# Editing a minibinder against adenosylcobinamide kinase

The starting design is a 93-residue minibinder that lays its second strand along a strand of its target, adenosylcobinamide kinase from Silvanigrellales.

Target sequence: MENNQSIIALLLGGAHSGKSQFAENCAAHWHSVAYYATGGQIENSPEWENRILRHKERRPSHWLTIEYPMEIEDVATICKQENPEILIIDCLTLWMGWKLSKYFHSYSQIQLLKHLETESIHLLKEVQNINLPVLVVSNEVGEGVVPSSDSGRLFREAMGYINQLFAEAAKLISFSIASQNLLLKNSNMKMQNGFSPLGIINAEYIFSELNFK

Starting binder: MKKLRKVHLVALRTPKENLERVLKFSKENGIRTKEISADGDNIVAILSAPTEEQVRKLLKEFGINAEGKDLNKVKLEGEYSAAYVELVEEEAD

Predicted starting complex, target first:
Amino acid sequence: MENNQSIIALLLGGAHSGKSQFAENCAAHWHSVAYYATGGQIENSPEWENRILRHKERRPSHWLTIEYPMEIEDVATICKQENPEILIIDCLTLWMGWKLSKYFHSYSQIQLLKHLETESIHLLKEVQNINLPVLVVSNEVGEGVVPSSDSGRLFREAMGYINQLFAEAAKLISFSIASQNLLLKNSNMKMQNGFSPLGIINAEYIFSELNFK
Amino acid sequence: MKKLRKVHLVALRTPKENLERVLKFSKENGIRTKEISADGDNIVAILSAPTEEQVRKLLKEFGINAEGKDLNKVKLEGEYSAAYVELVEEEAD
């Protein structure tokens, strides 16, 4: 029995790798884009008119922006009503940072990690149920200098968990480094004799693979 | 040759339970939703309407009395709150 689920492209990279620009370049191939921005909370301001005026200098003016702290359930509701062609989630890194900060003092370290894993599973489930192409931007937090703080260690471990969770579900995985985009996975392509025929890609490749028209 | 057009923007602040209502009413009336965010137990929607008439229709739907008023010169408050801005922009190709 076939399940209707979102088609996920996971776009990984480090800081200043070009991964967010790559996501925007990919999405520019569609007309109707919903963008879930996890980068910050809108300040309460008595001058809502200034909010309107600042909007015109953001991403392409025809994109629909949804700002954290709107939760993924609200994002799903909006997507159902607006019927965008594609959803961008930019990014899992900041999303996890907000969740960690919210719960840091509410749990022991072990309980907090388990809770963040549960939140990650819930996020993926909601994303999958939207039934759209979804570009998910995230940082790869690979092996590096071991963080000296408990929050830093928890963040690294939680990020590893959510990236692996989304990578398993994703049709496509790319890694951005120095503004180059390496294809790490395409679920329609299988390893042949221990080799993957995957290489450097551009935004048109992602668009083609997500848009079967 | 580029053409100029008026852009009618509204920031509507309303309880979060009105999210679907805002989206549905906007879509049915040719009003484009440009941004959705949260402010406590409220949402804030940035909406783009093709005409001032549709702005007034939106405000009436959400209980904000602007009948007979200059949208640029009054605070738009009622059961909920709104802000209005009229701009002139070049059309994008």

Binder Lys34 and Ile36 form backbone hydrogen bonds with the target strand at Thr65 and Glu67. On one side, the binder's first helix rests against target Thr77, Ile78 and Gln81. On the other, its sheet covers the target helix bearing Trp48 and Ile52.

All structures and outcomes here are computed, so every statement about binding is a prediction. Each trial edits the baseline, the best binder so far.

## The pairing strand and its neighbours

Trial 1 is p.Asp39Glu + p.Ile46Leu, in the second and third strands, where the original residues only graze target Asn44 and Ile52, respectively. The pair is predicted to be strongly deleterious. No reliable pose emerges, and such faint contacts do not explain why.

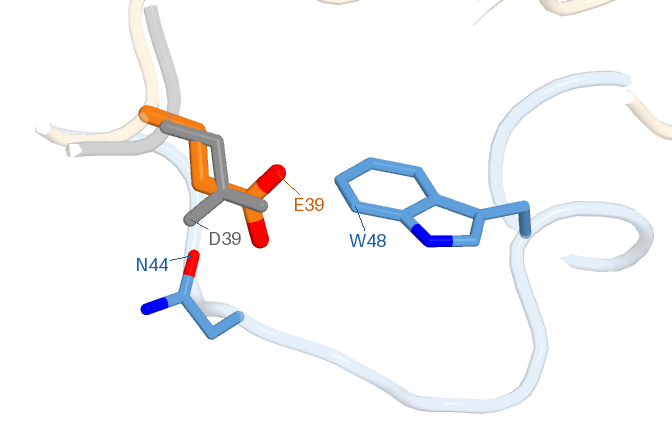
p.Asp39Glu overlaid on the earlier pose near target Asn44 and Trp48, with the old side chain gray, the new one orange and target residues blue. Each close-up shows one of several predicted models, with close polar atoms joined by dashes; only those that persist from model to model count as bonds in the text.

Trial 2, p.Arg32Asp, replaces an arginine that hydrogen-bonds to the backbone of target Ser61. The modelled interface deteriorates sharply, leaving the binder's placement uncertain. Aspartate cannot donate that bond, which may contribute.

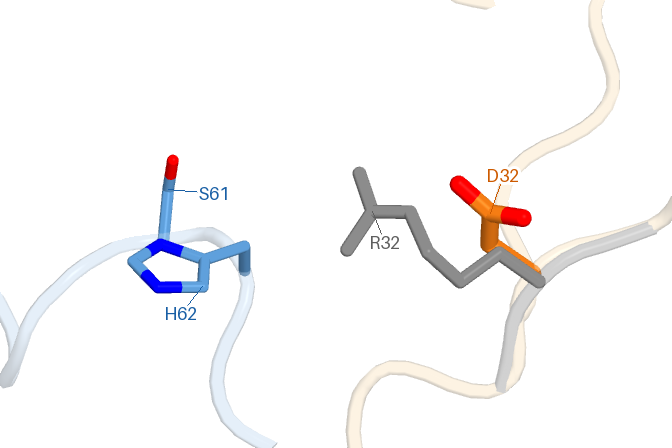
p.Arg32Asp overlaid on the earlier pose beside target Ser61 and His62.

Trial 3 is p.Arg13Val + p.Ser37Ile. Binder Arg13 lies against target Trp48, and binder Ser37 against target Ile42 and Glu67. The predicted effect is strongly deleterious, with no dependable pose. Valine may be too short or isoleucine too bulky, but their effects cannot be separated.

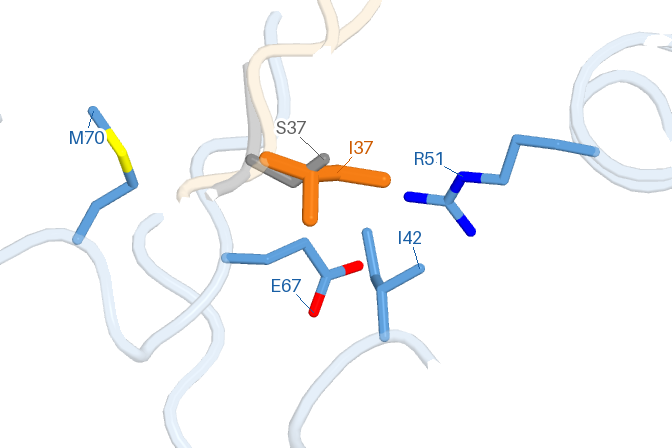
p.Ser37Ile overlaid on the earlier pose among target Ile42, Arg51, Glu67 and Met70.

In trial 4, p.Ile36Tyr changes a strand-pairing residue whose side chain nestles against target Met70 and Ile78. The modelled interface deteriorates greatly, and the binder cannot be placed reliably. A large, polar-tipped ring probably does not fit this hydrophobic site.

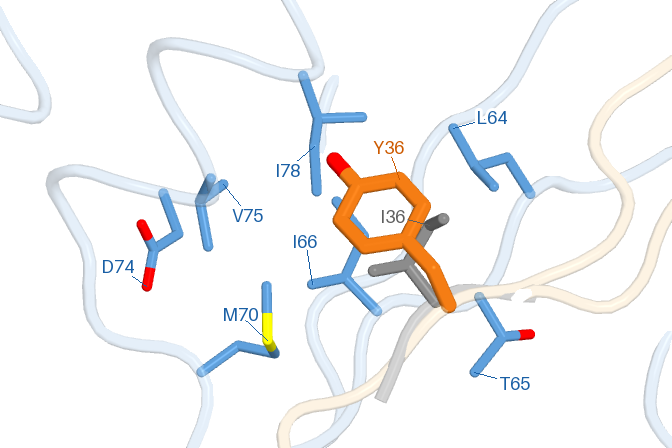
p.Ile36Tyr overlaid on the earlier pose near target Thr65, Met70 and Ile78.

## Around the binder's first helix

Trial 5 combines p.Leu19Met + p.Thr33Phe. The helix leucine touches target Thr77 and Ile78, while the strand threonine touches target Leu64. Together the edits are predicted to be deleterious, and the pose becomes uncertain. Either methionine's flexibility or phenylalanine's bulk could disturb the packing.

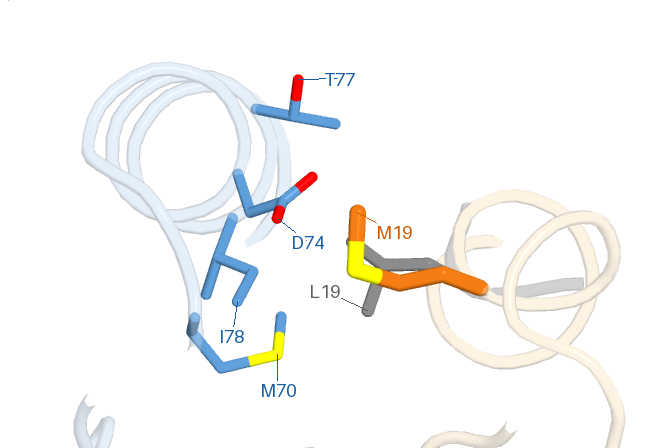
p.Leu19Met with target Met70, Asp74, Thr77 and Ile78.

Trial 6, p.Glu20Leu, replaces a helix glutamate that rests on target Thr77 and hydrogen-bonds to target Gln81. The modelled interface improves greatly. Leucine packs against both residues, and binder Lys24 now reaches target Gln81, although binder Leu23 loses target Glu82. Nonpolar packing seems to be worth more here than the hydrogen bond. This variant becomes the baseline.

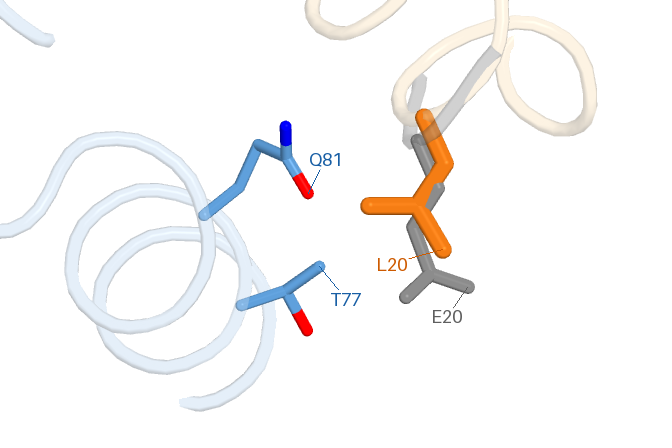
p.Glu20Leu with target Thr77 and Gln81.

## The sheet near target Arg51 and His55

Trial 7 is p.Ala11Val + p.Glu35Phe. Binder Ala11 touches target Trp48 and Ile52. Binder Glu35 makes a salt bridge with target Arg54, hydrogen-bonds to target His55, and lies against target Thr65 and the like-charged Glu67. The combination is predicted to be deleterious. Valine keeps alanine's contacts, whereas phenylalanine retains only target Thr65 and Glu67, making the lost polar bonds a plausible cause.

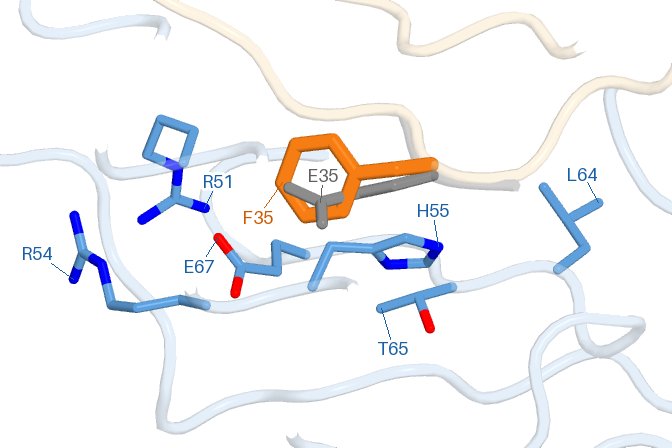
p.Glu35Phe with target Arg54, His55, Thr65 and Glu67.

Trial 8 applies p.Glu35Phe alone to the same salt-bridging glutamate. The modelled interface deteriorates. The ring again meets target Thr65 and Glu67 without bonding to Arg54 or His55, so this edit suffices for a loss. Those polar partners apparently outweigh any relief of charge repulsion.

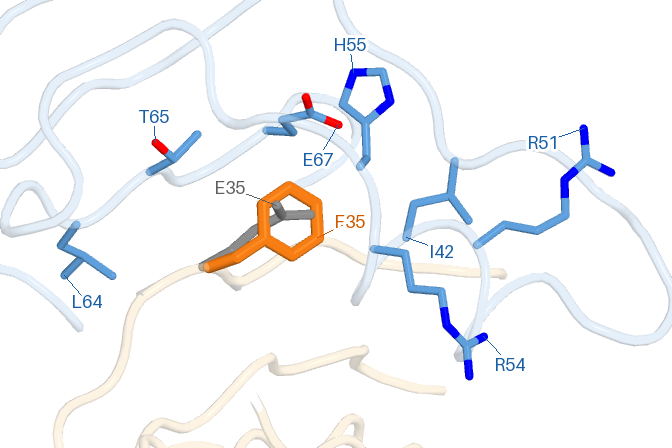
p.Glu35Phe with target Ile42, Arg51, Arg54, His55 and Glu67.

Trial 9, p.Glu35Asp + p.Ala38Asp, shortens that glutamate and replaces an alanine that sits on target Pro69 and Met70, its backbone hydrogen-bonded to target Arg51. The prediction is strongly deleterious, without a trustworthy pose. The shorter acid may miss its partners, or binder Asp38 may press a charge against nonpolar surface.

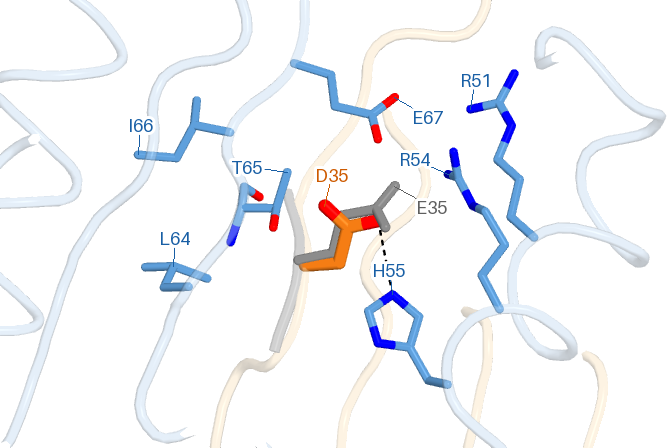
p.Glu35Asp with target Arg51, Arg54, His55 and Glu67.

Trial 10 is p.Leu12Ile + p.Lys34Glu. Binder Leu12 hardly reaches target Trp48, while binder Lys34 touches target His55 and hydrogen-bonds to the backbone of target Ser61. The modelled interface deteriorates. Glutamate preserves the strand pairing, hydrogen-bonds to target His55 and forms a salt bridge with target Lys56, but loses target Ser61. That bond may matter more than the new ones, though the isoleucine could also contribute.

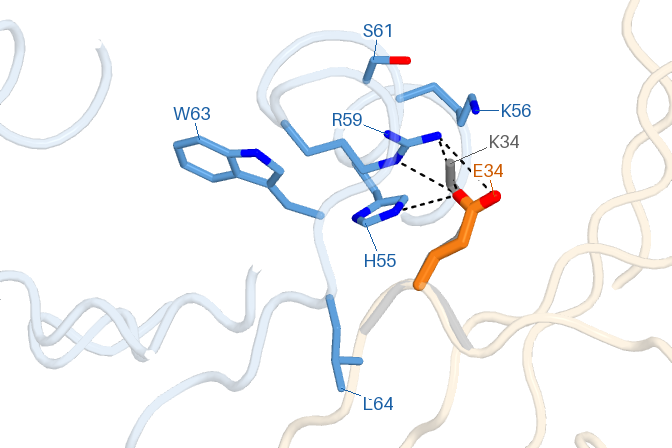
p.Lys34Glu with target His55, Lys56 and Ser61.

In trial 11, p.Ala38Tyr enlarges the residue over target Pro69 and Met70. It is predicted to be neutral. Tyrosine keeps alanine's contacts and adds a hydrogen bond to target Asp74, while binder Ile43 loses target Met70. Gain and loss may cancel, and the baseline stands.

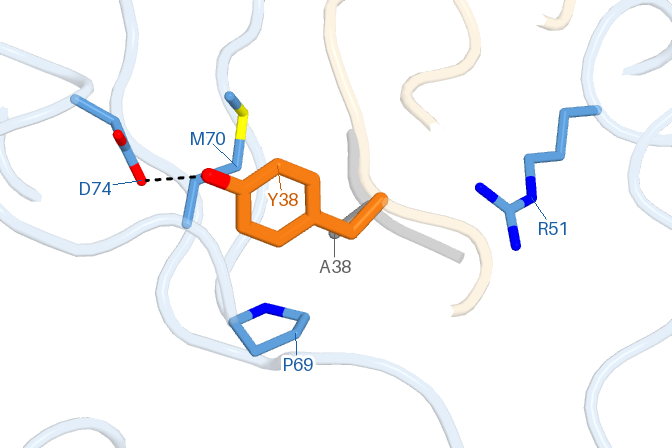
p.Ala38Tyr with target Arg51, Pro69, Met70 and Asp74.

Trial 12, p.Ser37Tyr, replaces a serine that now hydrogen-bonds to target Arg51. The edit is predicted to be deleterious. The ring lies against target Arg51 and Glu67 without that bond, although binder Glu35 gains a salt bridge to the arginine. A small polar residue seems to suit this spot, which also fits trial 3.

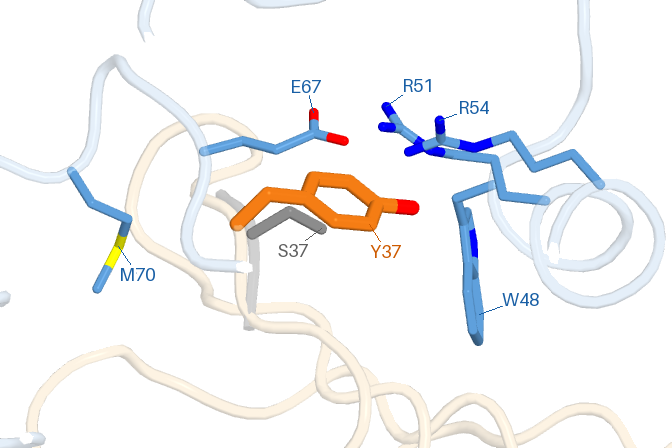
p.Ser37Tyr with target Trp48, Arg51 and Glu67.

## The sheet around target Trp48 and Ile52

Trial 13, p.Ala82Ser, adds a hydroxyl to a fifth-strand residue that just brushes target Trp48. The modelled interface improves. Serine settles against that ring, binder Lys75 gains a salt bridge with target Glu49, and binder Tyr84 meets target Ile52. Binder Ser81, Ala83 and Val85 give up contacts, so the benefit may come from a shift in how the strand sits. The edit joins the baseline.

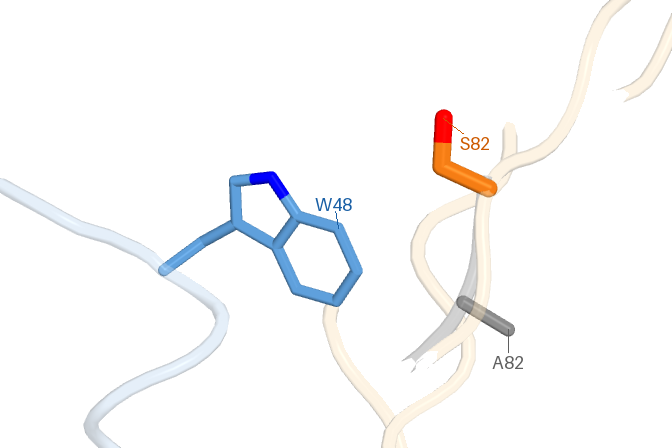
p.Ala82Ser with target Trp48.

Trial 14 tests p.Ala11Val alone, facing target Trp48 and Ile52. The predicted effect is neutral. Valine keeps both contacts, while binder Lys75 gains target Trp48 and binder Ile46 loses target Ile52. There appears to be room for the extra bulk but little reward, and the edit is not kept.

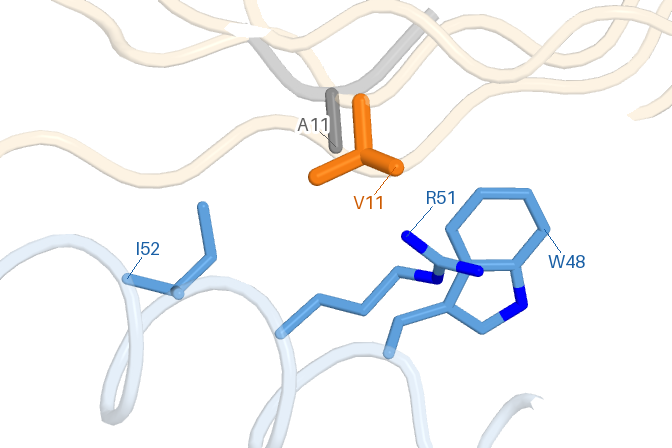
p.Ala11Val with target Trp48, Arg51 and Ile52.

Trial 15 is p.Asp39Glu + p.Asp41Asn. Binder Asp39 scarcely reaches target Arg51, and binder Asp41, in a loop, has no lasting target contact. The pair is predicted to be beneficial and enters the baseline. Glutamate forms a salt bridge with target Arg51 and a hydrogen bond with target Ser45, while asparagine finds no steady partner. Longer reach is a likely explanation, but neither edit is isolated. The result casts suspicion on p.Ile46Leu in trial 1, although the baseline differs.

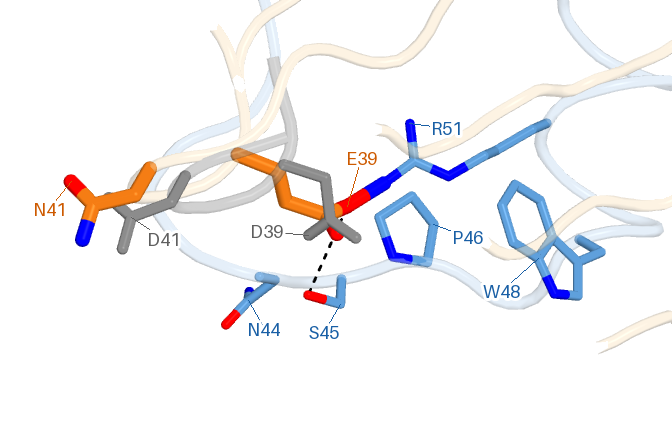
p.Asp39Glu + p.Asp41Asn with target Asn44, Ser45 and Arg51.

Trial 16, p.Tyr84Trp, enlarges a ring lying across target Trp48, Glu49 and Ile52. The modelled interface is essentially unchanged. Tryptophan covers the same residues, suggesting that either aromatic serves, and the baseline keeps tyrosine.

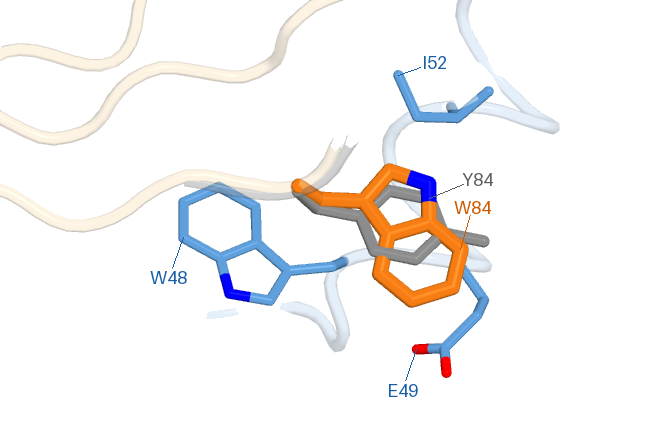
p.Tyr84Trp with target Trp48, Glu49 and Ile52.

In trial 17, p.Leu9Phe alters a first-strand contact with target Ile52. The modelled interface deteriorates. Phenylalanine also reaches target His55, but salt bridges disappear between binder Glu35 and target Arg58, and between binder Glu86 and target Lys56. The ring may push these neighbouring pairs apart.

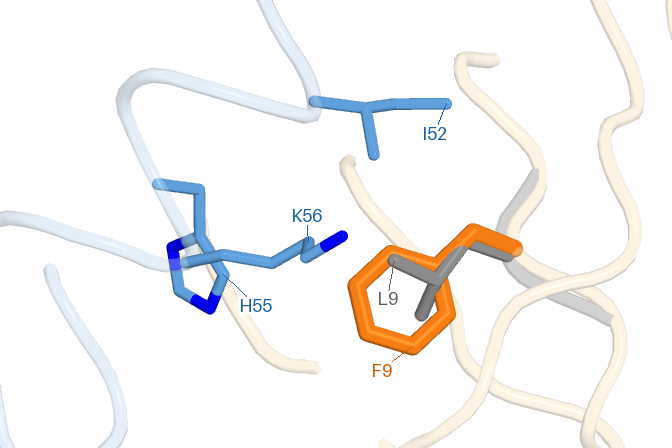
p.Leu9Phe with target Ile52, His55 and Lys56.

## The whole interface

The best design comes from trial 15 and carries p.Glu20Leu + p.Asp39Glu + p.Asp41Asn + p.Ala82Ser. Its interface is modelled with confidence and is predicted to be far better than the starting one.

Final binder: MKKLRKVHLVALRTPKENLLRVLKFSKENGIRTKEISAEGNNIVAILSAPTEEQVRKLLKEFGINAEGKDLNKVKLEGEYSSAYVELVEEEAD

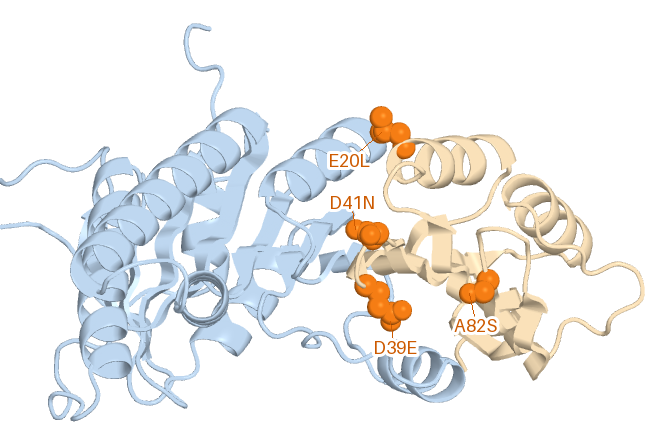
The final complex, with the target pale blue, the binder pale orange and side chains that differ from the start as orange spheres.

The predictions favor a binder strand paired with target Thr65 and Glu67, with binder Ile36 against target Met70 and Ile78. Beside it, leucines at binder positions 19, 20 and 23 supply nonpolar packing along the helix bearing target Thr77, with the clearest evidence at position 20.

Along the binder's pairing strand they favor polar side chains: Arg32 and probably Lys34 to donate hydrogen bonds to the target backbone, a small serine at 37, and glutamates at 35 and probably 39 to reach the target's arginines. Over target Trp48 and Ile52, they favor serine at binder position 82 and accept tyrosine or tryptophan at 84.

Valine at binder position 11 and tyrosine at 38 are tolerated without predicted gain. The changes to avoid are aspartate at binder position 32 and aromatic bulk at 9, 35, 36 or 37, where a ring tends to cost existing polar bonds or a reliable pose.